Mutations in a minibinder modelled against S-adenosylmethionine decarboxylase proenzyme

A tyrosine near the end of a helix marked the site on the target, S-adenosylmethionine decarboxylase proenzyme from Phascolarctobacterium. Phenylalanine, methionine and histidine shared this largely helical surface, with charged residues around them. All structures and binding outcomes described here were predicted by computation, and none was measured.

Target sequence: MKSIGTQIAIDMYNCSDILLDDVIGIEHMLSSAAARFGMEPSGVYVNDEDGIDEYSVFAHCKQGHITMHVYPDMGFATIDIFTCFKEADPDGLARFMRKYFNPDKSKITYLERGDFGNESDMKPRRKSHTKIIRKAKTLGKKLSKLMMRPKSI

Starting binder sequence: GDDDIRRARRRAEDTDDRLEALLDFAIAASYSPDAERYLSPIRESLVEIADDADDPDVSLRAFKVLSIVNRLYKERRSGGGGFSLSDDD

Backbone model:
């Protein structure tokens, strides 16, 4: 893998209202599907409010996450899949979730996160002089605190 | 003959045909006064298939069927198709 992580953003239009209205079903489906595609989920959380049809879903995963924003009255939903875990299959998960919601149209955007294989713009800084400056600032703060000790000792 | 019919029945009992049959049964059961008695075992079967199927497409279809069954439960519990005829619902 050339990058640190992969992000997939999906906009889904004219999804099935039966599926978008089933909040508990989405929570279960997302937990099950995330596990199936190697995301290693540790929790799925729904944020909804009484009297409001829109809701969001967040799945916390190993080195990643999945979010959804669902607008049942519009037949619209978004999916964001982010993973830095090499064993994950975010593409498989994206295909599964899109098939589940059965949109008439979808817009899919792929992002490589931390693409250090691109020679023009992605080399990480690893110079030790940044550490030296940080260490010097840390030492100065410690000396400052020591000098500012209460006199009542 | 009869052997061809038995062979077709066995093919209809594969997982995909089972999901269609469970859906058809759930729809029919939703009109019964005892709907919850029938729908609960159907939901349990669908959950098992959805979570445990080797083929992700089978799991996907099971989750879709489960959401339809959940909708049938919700509409029945809310009384939208109840015996009261006071208003058009």
């Amino acid at each position: 893998m050339k990058s640190i992580g992969t992000q997939i953003a999906i906009d889904m239009y004219n999804c099935s209202d039966i599926l978008l209205d089933d909040v508990i079903g989405i929570e279960h489906m997302l937990s099950s599907a995330a596990a199936r595609f190697g995301m290693e989920p540790s929790g799925v959380y729904v944020n909804d409010e009484d009297g409001i049809d829109e809701y969001s879903v967040f799945a916390h995963c190993k080195q990643g996450h999945i979010t959804m924003h669902v607008y049942p009255d519009m037949g619209f939903a978004t999916i964001d899949i982010f993973t830095c875990f090499k064993e994950a299959d975010p593409d498989g998960l994206a295909r599964f979730m899109r098939k589940y919601f059965n949109p008439d149209k979808s817009k899919i955007t792929y992002l490589e996160r931390g693409d250090f294989g691109n020679e023009s713009d992605m080399k990480p800084r690893r110079k030790s002089h940044t550490k030296i400056i940080r260490k010097a600032k840390t030492l100065g703060k410690k000396l400052s605190k020591l000098m500012m000790r209460p006199k009542s000792i | 003959g009869d052997d061809d019919i038995r062979r077709a029945r066995r093919r209809a009992e594969d997982t995909d045909d089972r999901l269609e049959a469970l859906l058809d049964f759930a729809i029919a059961a939703s009109y019964s006064p005892d709907a919850e008695r029938y729908l609960s075992p159907i939901r349990e079967s669908l959950v098992e298939i959805a979570d445990d199927a080797d083929d992700p497409d089978v799991s996907l279809r099971a989750f879709k069927v489960l959401s339809i069954v959940n909708r049938l439960y919700k509409e029945r519990r809310s009384g939208g198709g109840g015996f009261s005829l006071s208003d058009d619902d």

The 89-residue binder met the site mainly through its fourth helix, with help from its third helix and the loop between them. Each step mutated the template, meaning the best design so far, and was compared with it. All mutations were in the binder.

Step 1, F63Y, was predicted to destabilize the complex severely. Binder F63, in the fourth helix, had packed against target H28, M29, S32 and Y100, whereas the variant could not be placed with confidence. Tyrosine adds only a hydroxyl, so this pocket probably lacked either the room or a partner for a buried polar group.

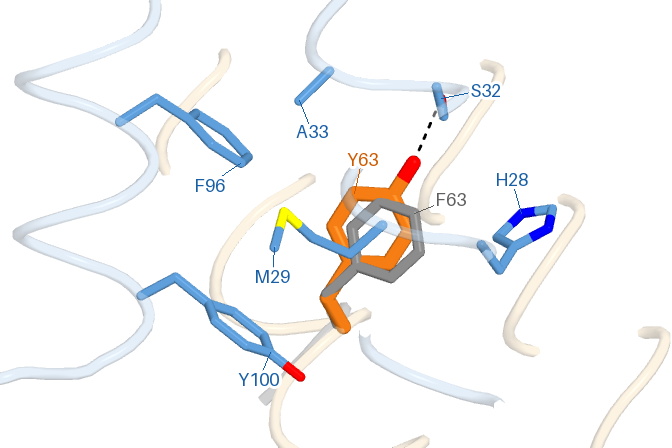
F63Y near target H28, M29, S32 and Y100, with the old side chain gray, the new one orange and target residues blue. Here and below, any dashes link polar atoms that lie close in one sampled model; some don't hold up in repeat predictions, and the text doesn't count them.

Step 2 combined P56I, S59R, F63M and N70L, and was computed to be highly unfavorable. No reliable binding mode emerged. Besides removing the ring at binder position 63, it replaced side chains that had touched target F96 and hydrogen-bonded to target R36 and D22. An arginine beside R36 might be repelled, but the causes could not be separated.

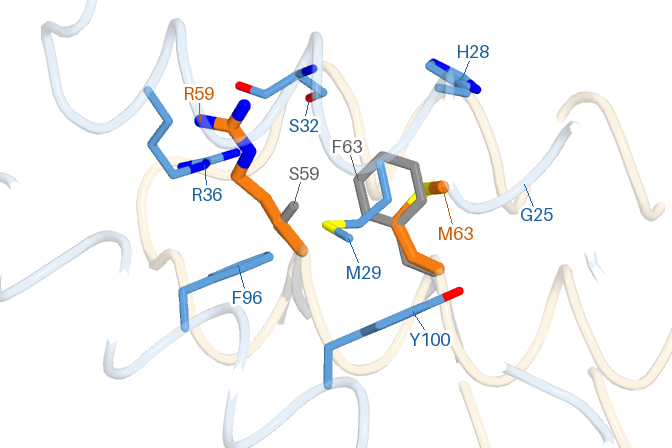
F63M and S59R, overlaid on the earlier design's pose, near target M29, R36, F96 and Y100.

For step 3, D57V with K64N, the predicted effect was strongly negative, and the binder's placement became uncertain. Binder D57 had formed a salt bridge with target K99, while binder K64 had packed against target L19 and Y100 and hydrogen-bonded to the K99 backbone. Valine cannot pair with a charge, and asparagine may have been too short.

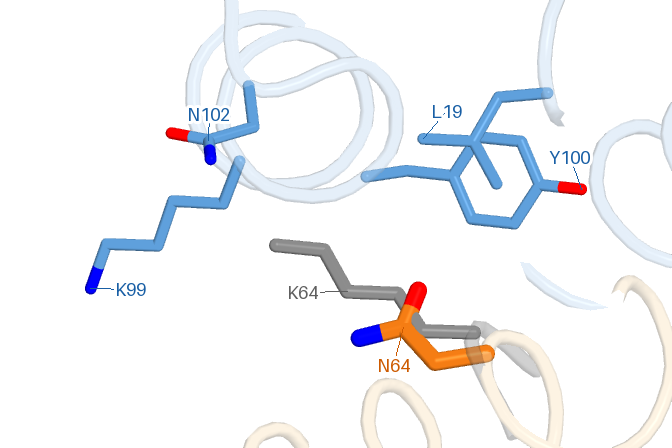
K64N near target L19, K99, Y100 and N102.

Step 4, comprising P56F, L60F, F63Y and K64M, was far inferior by the score and gave no dependable model of the complex. The original side chains had covered the patch around target F96 and Y100. Extra rings may have crowded it, although F63Y alone had sufficed for such a result.

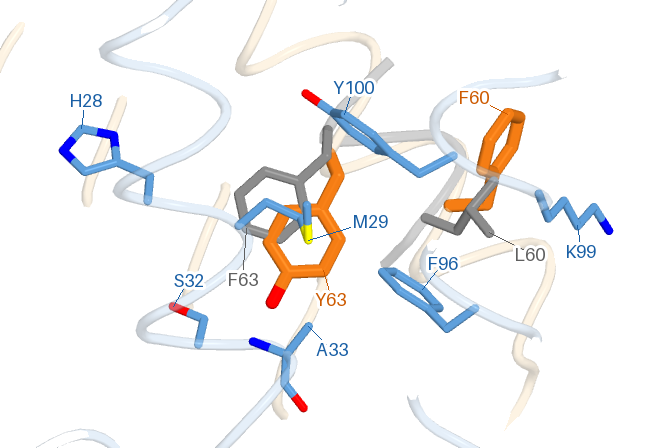
F63Y and L60F near target M29, F96, K99 and Y100.

Step 5 paired L60I with L66Y and was predicted to stabilize the complex. Binder I60 packed against target F96, K99 and Y100, as leucine had. Binder L66 had made no lasting contact, but tyrosine reached target G25 and H28, while binder D51 lost its hydrogen bond to H28. Glycine leaves room for a ring to lie against a helix, which may explain the gain, though neither mutation was tested alone. Both entered the template.

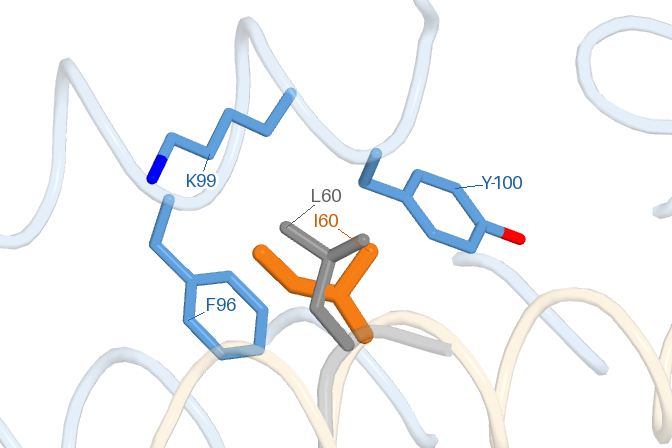
L60I near target F96, K99 and Y100.

In step 6, A53F, D55Q, K64Y and R71F were computed to be very unfavorable, leaving the binding mode unresolved. In the binder's loop, the A53 backbone had hydrogen-bonded to target R36, which D55 only grazed. Binder K64 had bonded to the target K99 backbone, and binder R71 had paired with target D21. Bulky rings may have fitted these polar margins poorly.

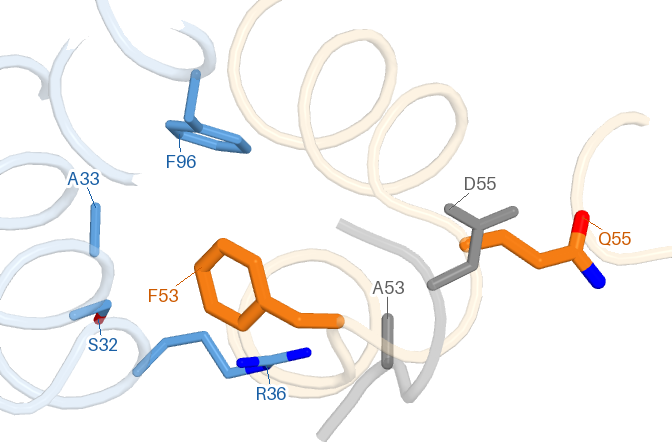
A53F and D55Q near target S32, R36 and F96.

The predicted effect of step 7, E36L, was positive, and the mutation was kept. Neither side chain at this position in the binder's third helix touched the target consistently, so contacts did not explain the gain. Leucine favors helices and might have steadied the binder's own fold.

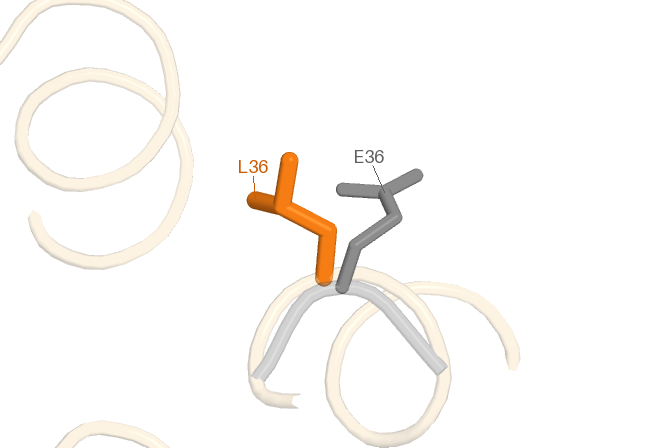
E36L, with no target residue close enough to be drawn.

Step 8 introduced V47L, A50G, K64Q and N70R, and was superior by the score. Binder L47 stayed against target H28, while G50 gave up a backbone hydrogen bond to target R36. Binder Q64 kept the bond to the target K99 backbone, added one to the Y100 backbone and packed against L19. Binder R70 replaced a hydrogen bond to target D22 with a salt bridge and reached I24.

Elsewhere, binder D51 regained target H28 and binder F63 reached target F96, while binder Y66 left H28 and binder R71 lost a salt bridge to target D17. An amide suits exposed backbone and arginine suits an acidic edge, but credit belonged to the whole set, which was carried forward.

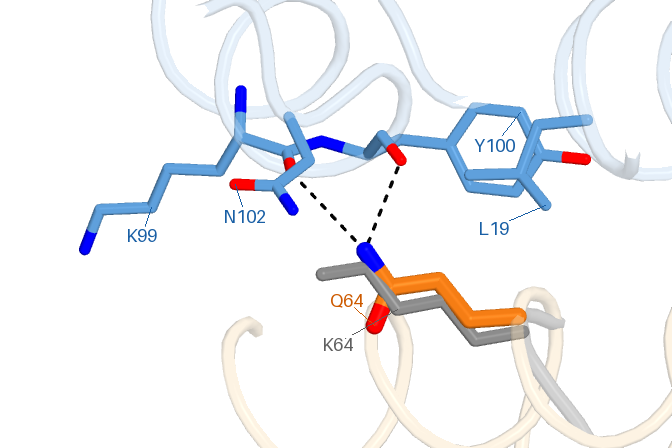
K64Q near target L19, K99, Y100 and N102.

Step 9, D2E with D51Y, was predicted to leave stability essentially unchanged, and the template stood. Binder position 2 made no lasting contact. Binder Y51 kept the hydrogen bond to target H28 but packed against S32 instead of bonding to it, apparently an even exchange.

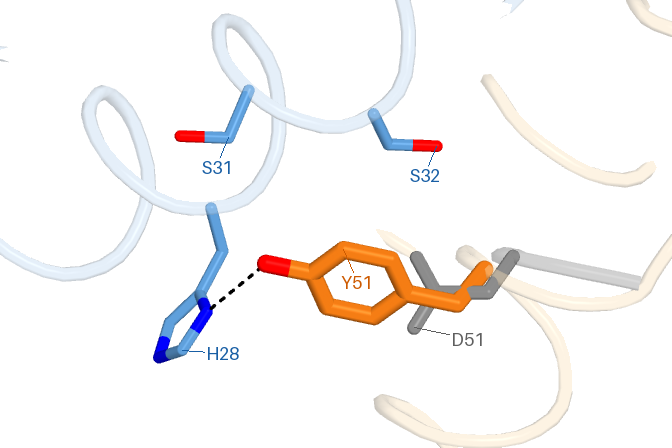
D51Y near target H28, S31 and S32.

Step 10, P56E with D89N, was computed to be neutral and was not adopted. Binder E56 still packed against target F96 and added a salt bridge to R95, while binder position 89 remained without a partner. Exposed ion pairs compete with water, which may be why this one brought no gain.

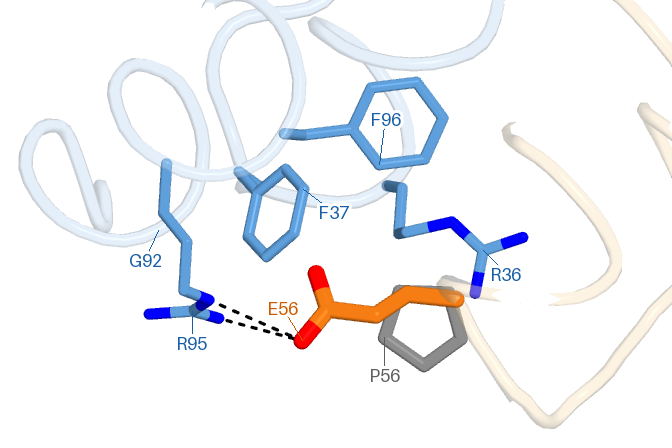
P56E near target R36, R95 and F96.

The predicted effect of step 11, I68V with D88L, was negligible, so neither was retained. Valine at binder position 68 touched target I18 as isoleucine had, suggesting that a smaller hydrophobic group sufficed. The binder's tail at position 88 made no steady contact either way.

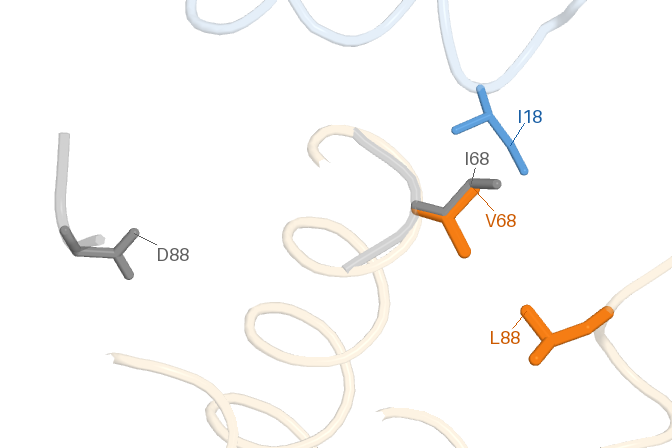
I68V and D88L, with target I18.

Step 12, made up of D51Y, D54P, I60A and S67A, was level with the template by the score and did not replace it. Binder P54 preserved a backbone hydrogen bond to target R36. Binder A60 kept target F96 and K99 but lost Y100, and binder A67 lost the hydrogen bonds to target D22 and Y100. Those interactions seemed dispensable, unless new packing, including that of binder Y51 on target S32, compensated.

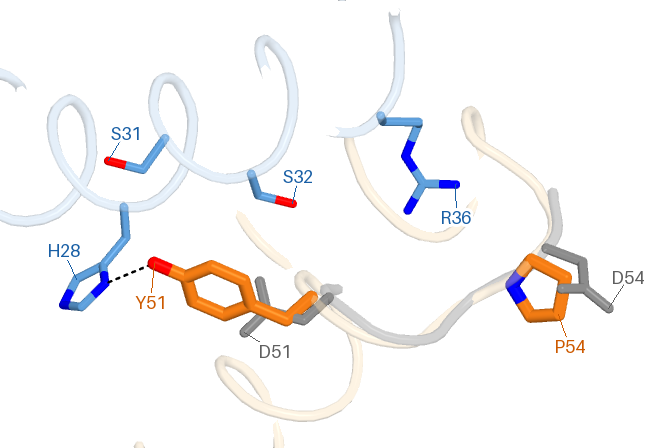
D51Y and D54P near target H28, S32 and R36.

Step 13 tested D51Y alone and was computed to be neutral, leaving the template in place. Contacts shifted as in step 9: binder P56 gained target R36 and binder Y66 regained target H28, but binder F63 lost target F96 and binder S67 lost its bond to target Y100. The ring seemed to redistribute contacts without net benefit.

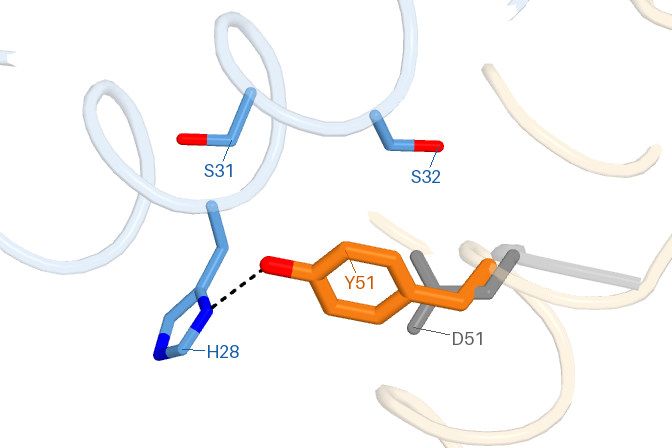
D51Y beside target H28, S31 and S32.

Step 14, with L47F, P56V, Y66F and R70L, was predicted to destabilize the complex greatly. Binder F47 and V56 kept their contacts with target H28 and F96, respectively. However, binder F66 left target G25, and binder L70 lost both the salt bridge to target D22 and the packing on I24. Loosening along this edge was a plausible cause, though not an isolated one.

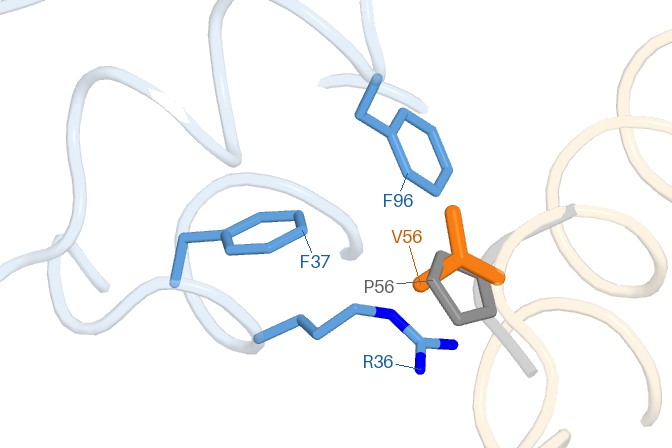
P56V near target R36, F37 and F96.

For step 15, R7Q with R71L, the predicted effect was close to nil, and the template was kept. Binder position 7 had no steady target contact. Binder L71 lost the salt bridge to target D21 but still packed against I18, suggesting that the charge mattered little here.

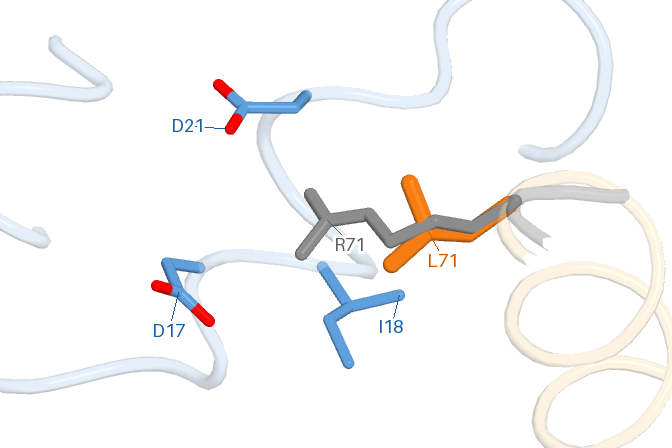
R71L near target D17, I18 and D21.

Step 16 combined L47I, D51G, A53V and R71Q, and was inferior by the score. Binder I47 still met target H28, and the binder V53 backbone still bonded to target R36. Binder G51, however, lost the hydrogen bonds to target H28 and S32, and binder Q71 lost both target I18 and D21. Unlike the earlier Y51 and L71, these residues left their sites largely uncovered, which may account for the decline.

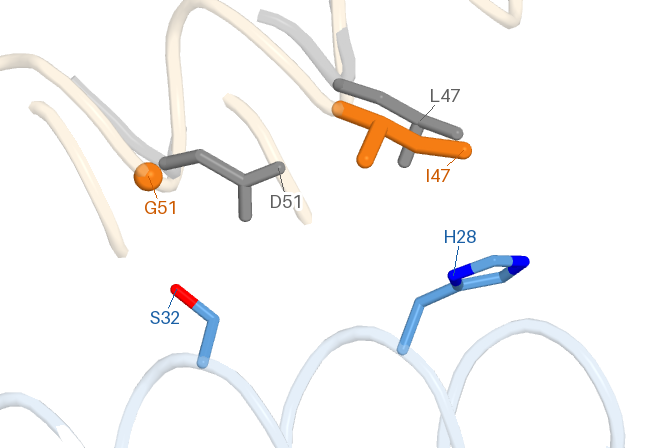
D51G and L47I near target H28 and S32.

Step 17, consisting of G50A, F63Q, I68L and D87N, was computed to be strongly unfavorable. Contacts at binder positions 50, 68 and 87 hardly changed. Binder Q63 hydrogen-bonded to the target M29 backbone and still touched M29 and Y100, but lost H28, S32 and F96. A polar amide was probably a poor substitute for the ring.

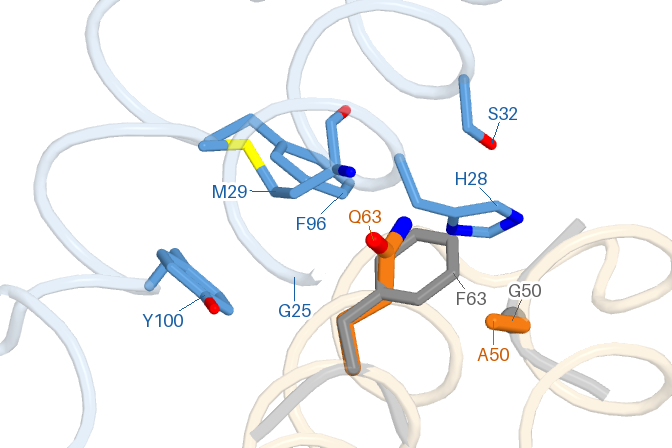
F63Q and G50A near target H28, M29, S32, F96 and Y100.

In step 18, G50W, F63I, L85W and S86V had a sharply negative predicted effect, and no trustworthy arrangement was found. Binder G50 had only brushed target S32 and R36, and the tail positions had no lasting partners. Tryptophan may have been too large at position 50, and isoleucine may have filled the pocket of binder F63 poorly.

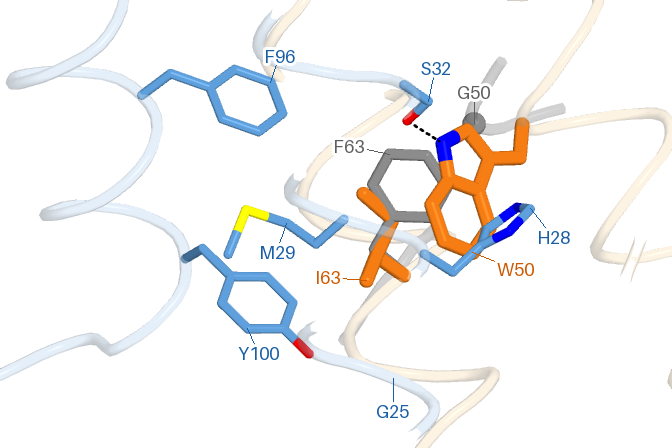
F63I and G50W near target H28, M29, S32, F96 and Y100.

The best design overall was that of step 8, carrying E36L, V47L, A50G, L60I, K64Q, L66Y and N70R. It was far superior to the starting binder by the score, and its interface was predicted with confidence.

Final binder sequence: GDDDIRRARRRAEDTDDRLEALLDFAIAASYSPDALRYLSPIRESLLEIGDDADDPDVSIRAFQVYSIVRRLYKERRSGGGGFSLSDDD

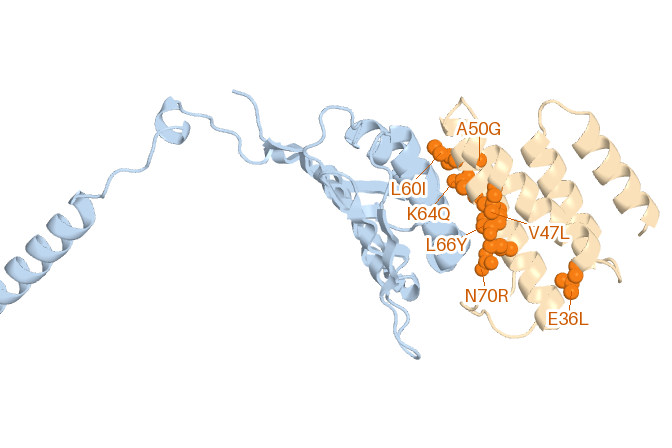
The final complex, with the target pale blue, the binder pale orange and side chains that differ from the start as orange spheres.

Above all, the predictions favored phenylalanine at binder position 63, among target H28, M29, S32, F96 and Y100. Every variant that replaced it fared far worse, although only tyrosine was tested alone. Around it they favored an aliphatic residue at binder position 60, glutamine at 64 for the target K99 and Y100 backbone, tyrosine at 66 over target G25, and arginine at 70 against target D22. These preferences came from combined mutations and were less certain. The best design also kept binder D57 paired with target K99, and binder S59 and the loop backbone bonded to target R36.

At the margins, the predictions accepted aspartate or tyrosine at binder position 51 against target H28, and arginine or leucine at 71 against target I18. Adding a peripheral salt bridge brought no computed benefit. The changes to avoid were any replacement of the central phenylalanine and, more tentatively, large rings at binder positions 50, 53, 60 and 64, loss of the charges at 57 and 70, and side chains that left 51 and 71 out of contact with the target.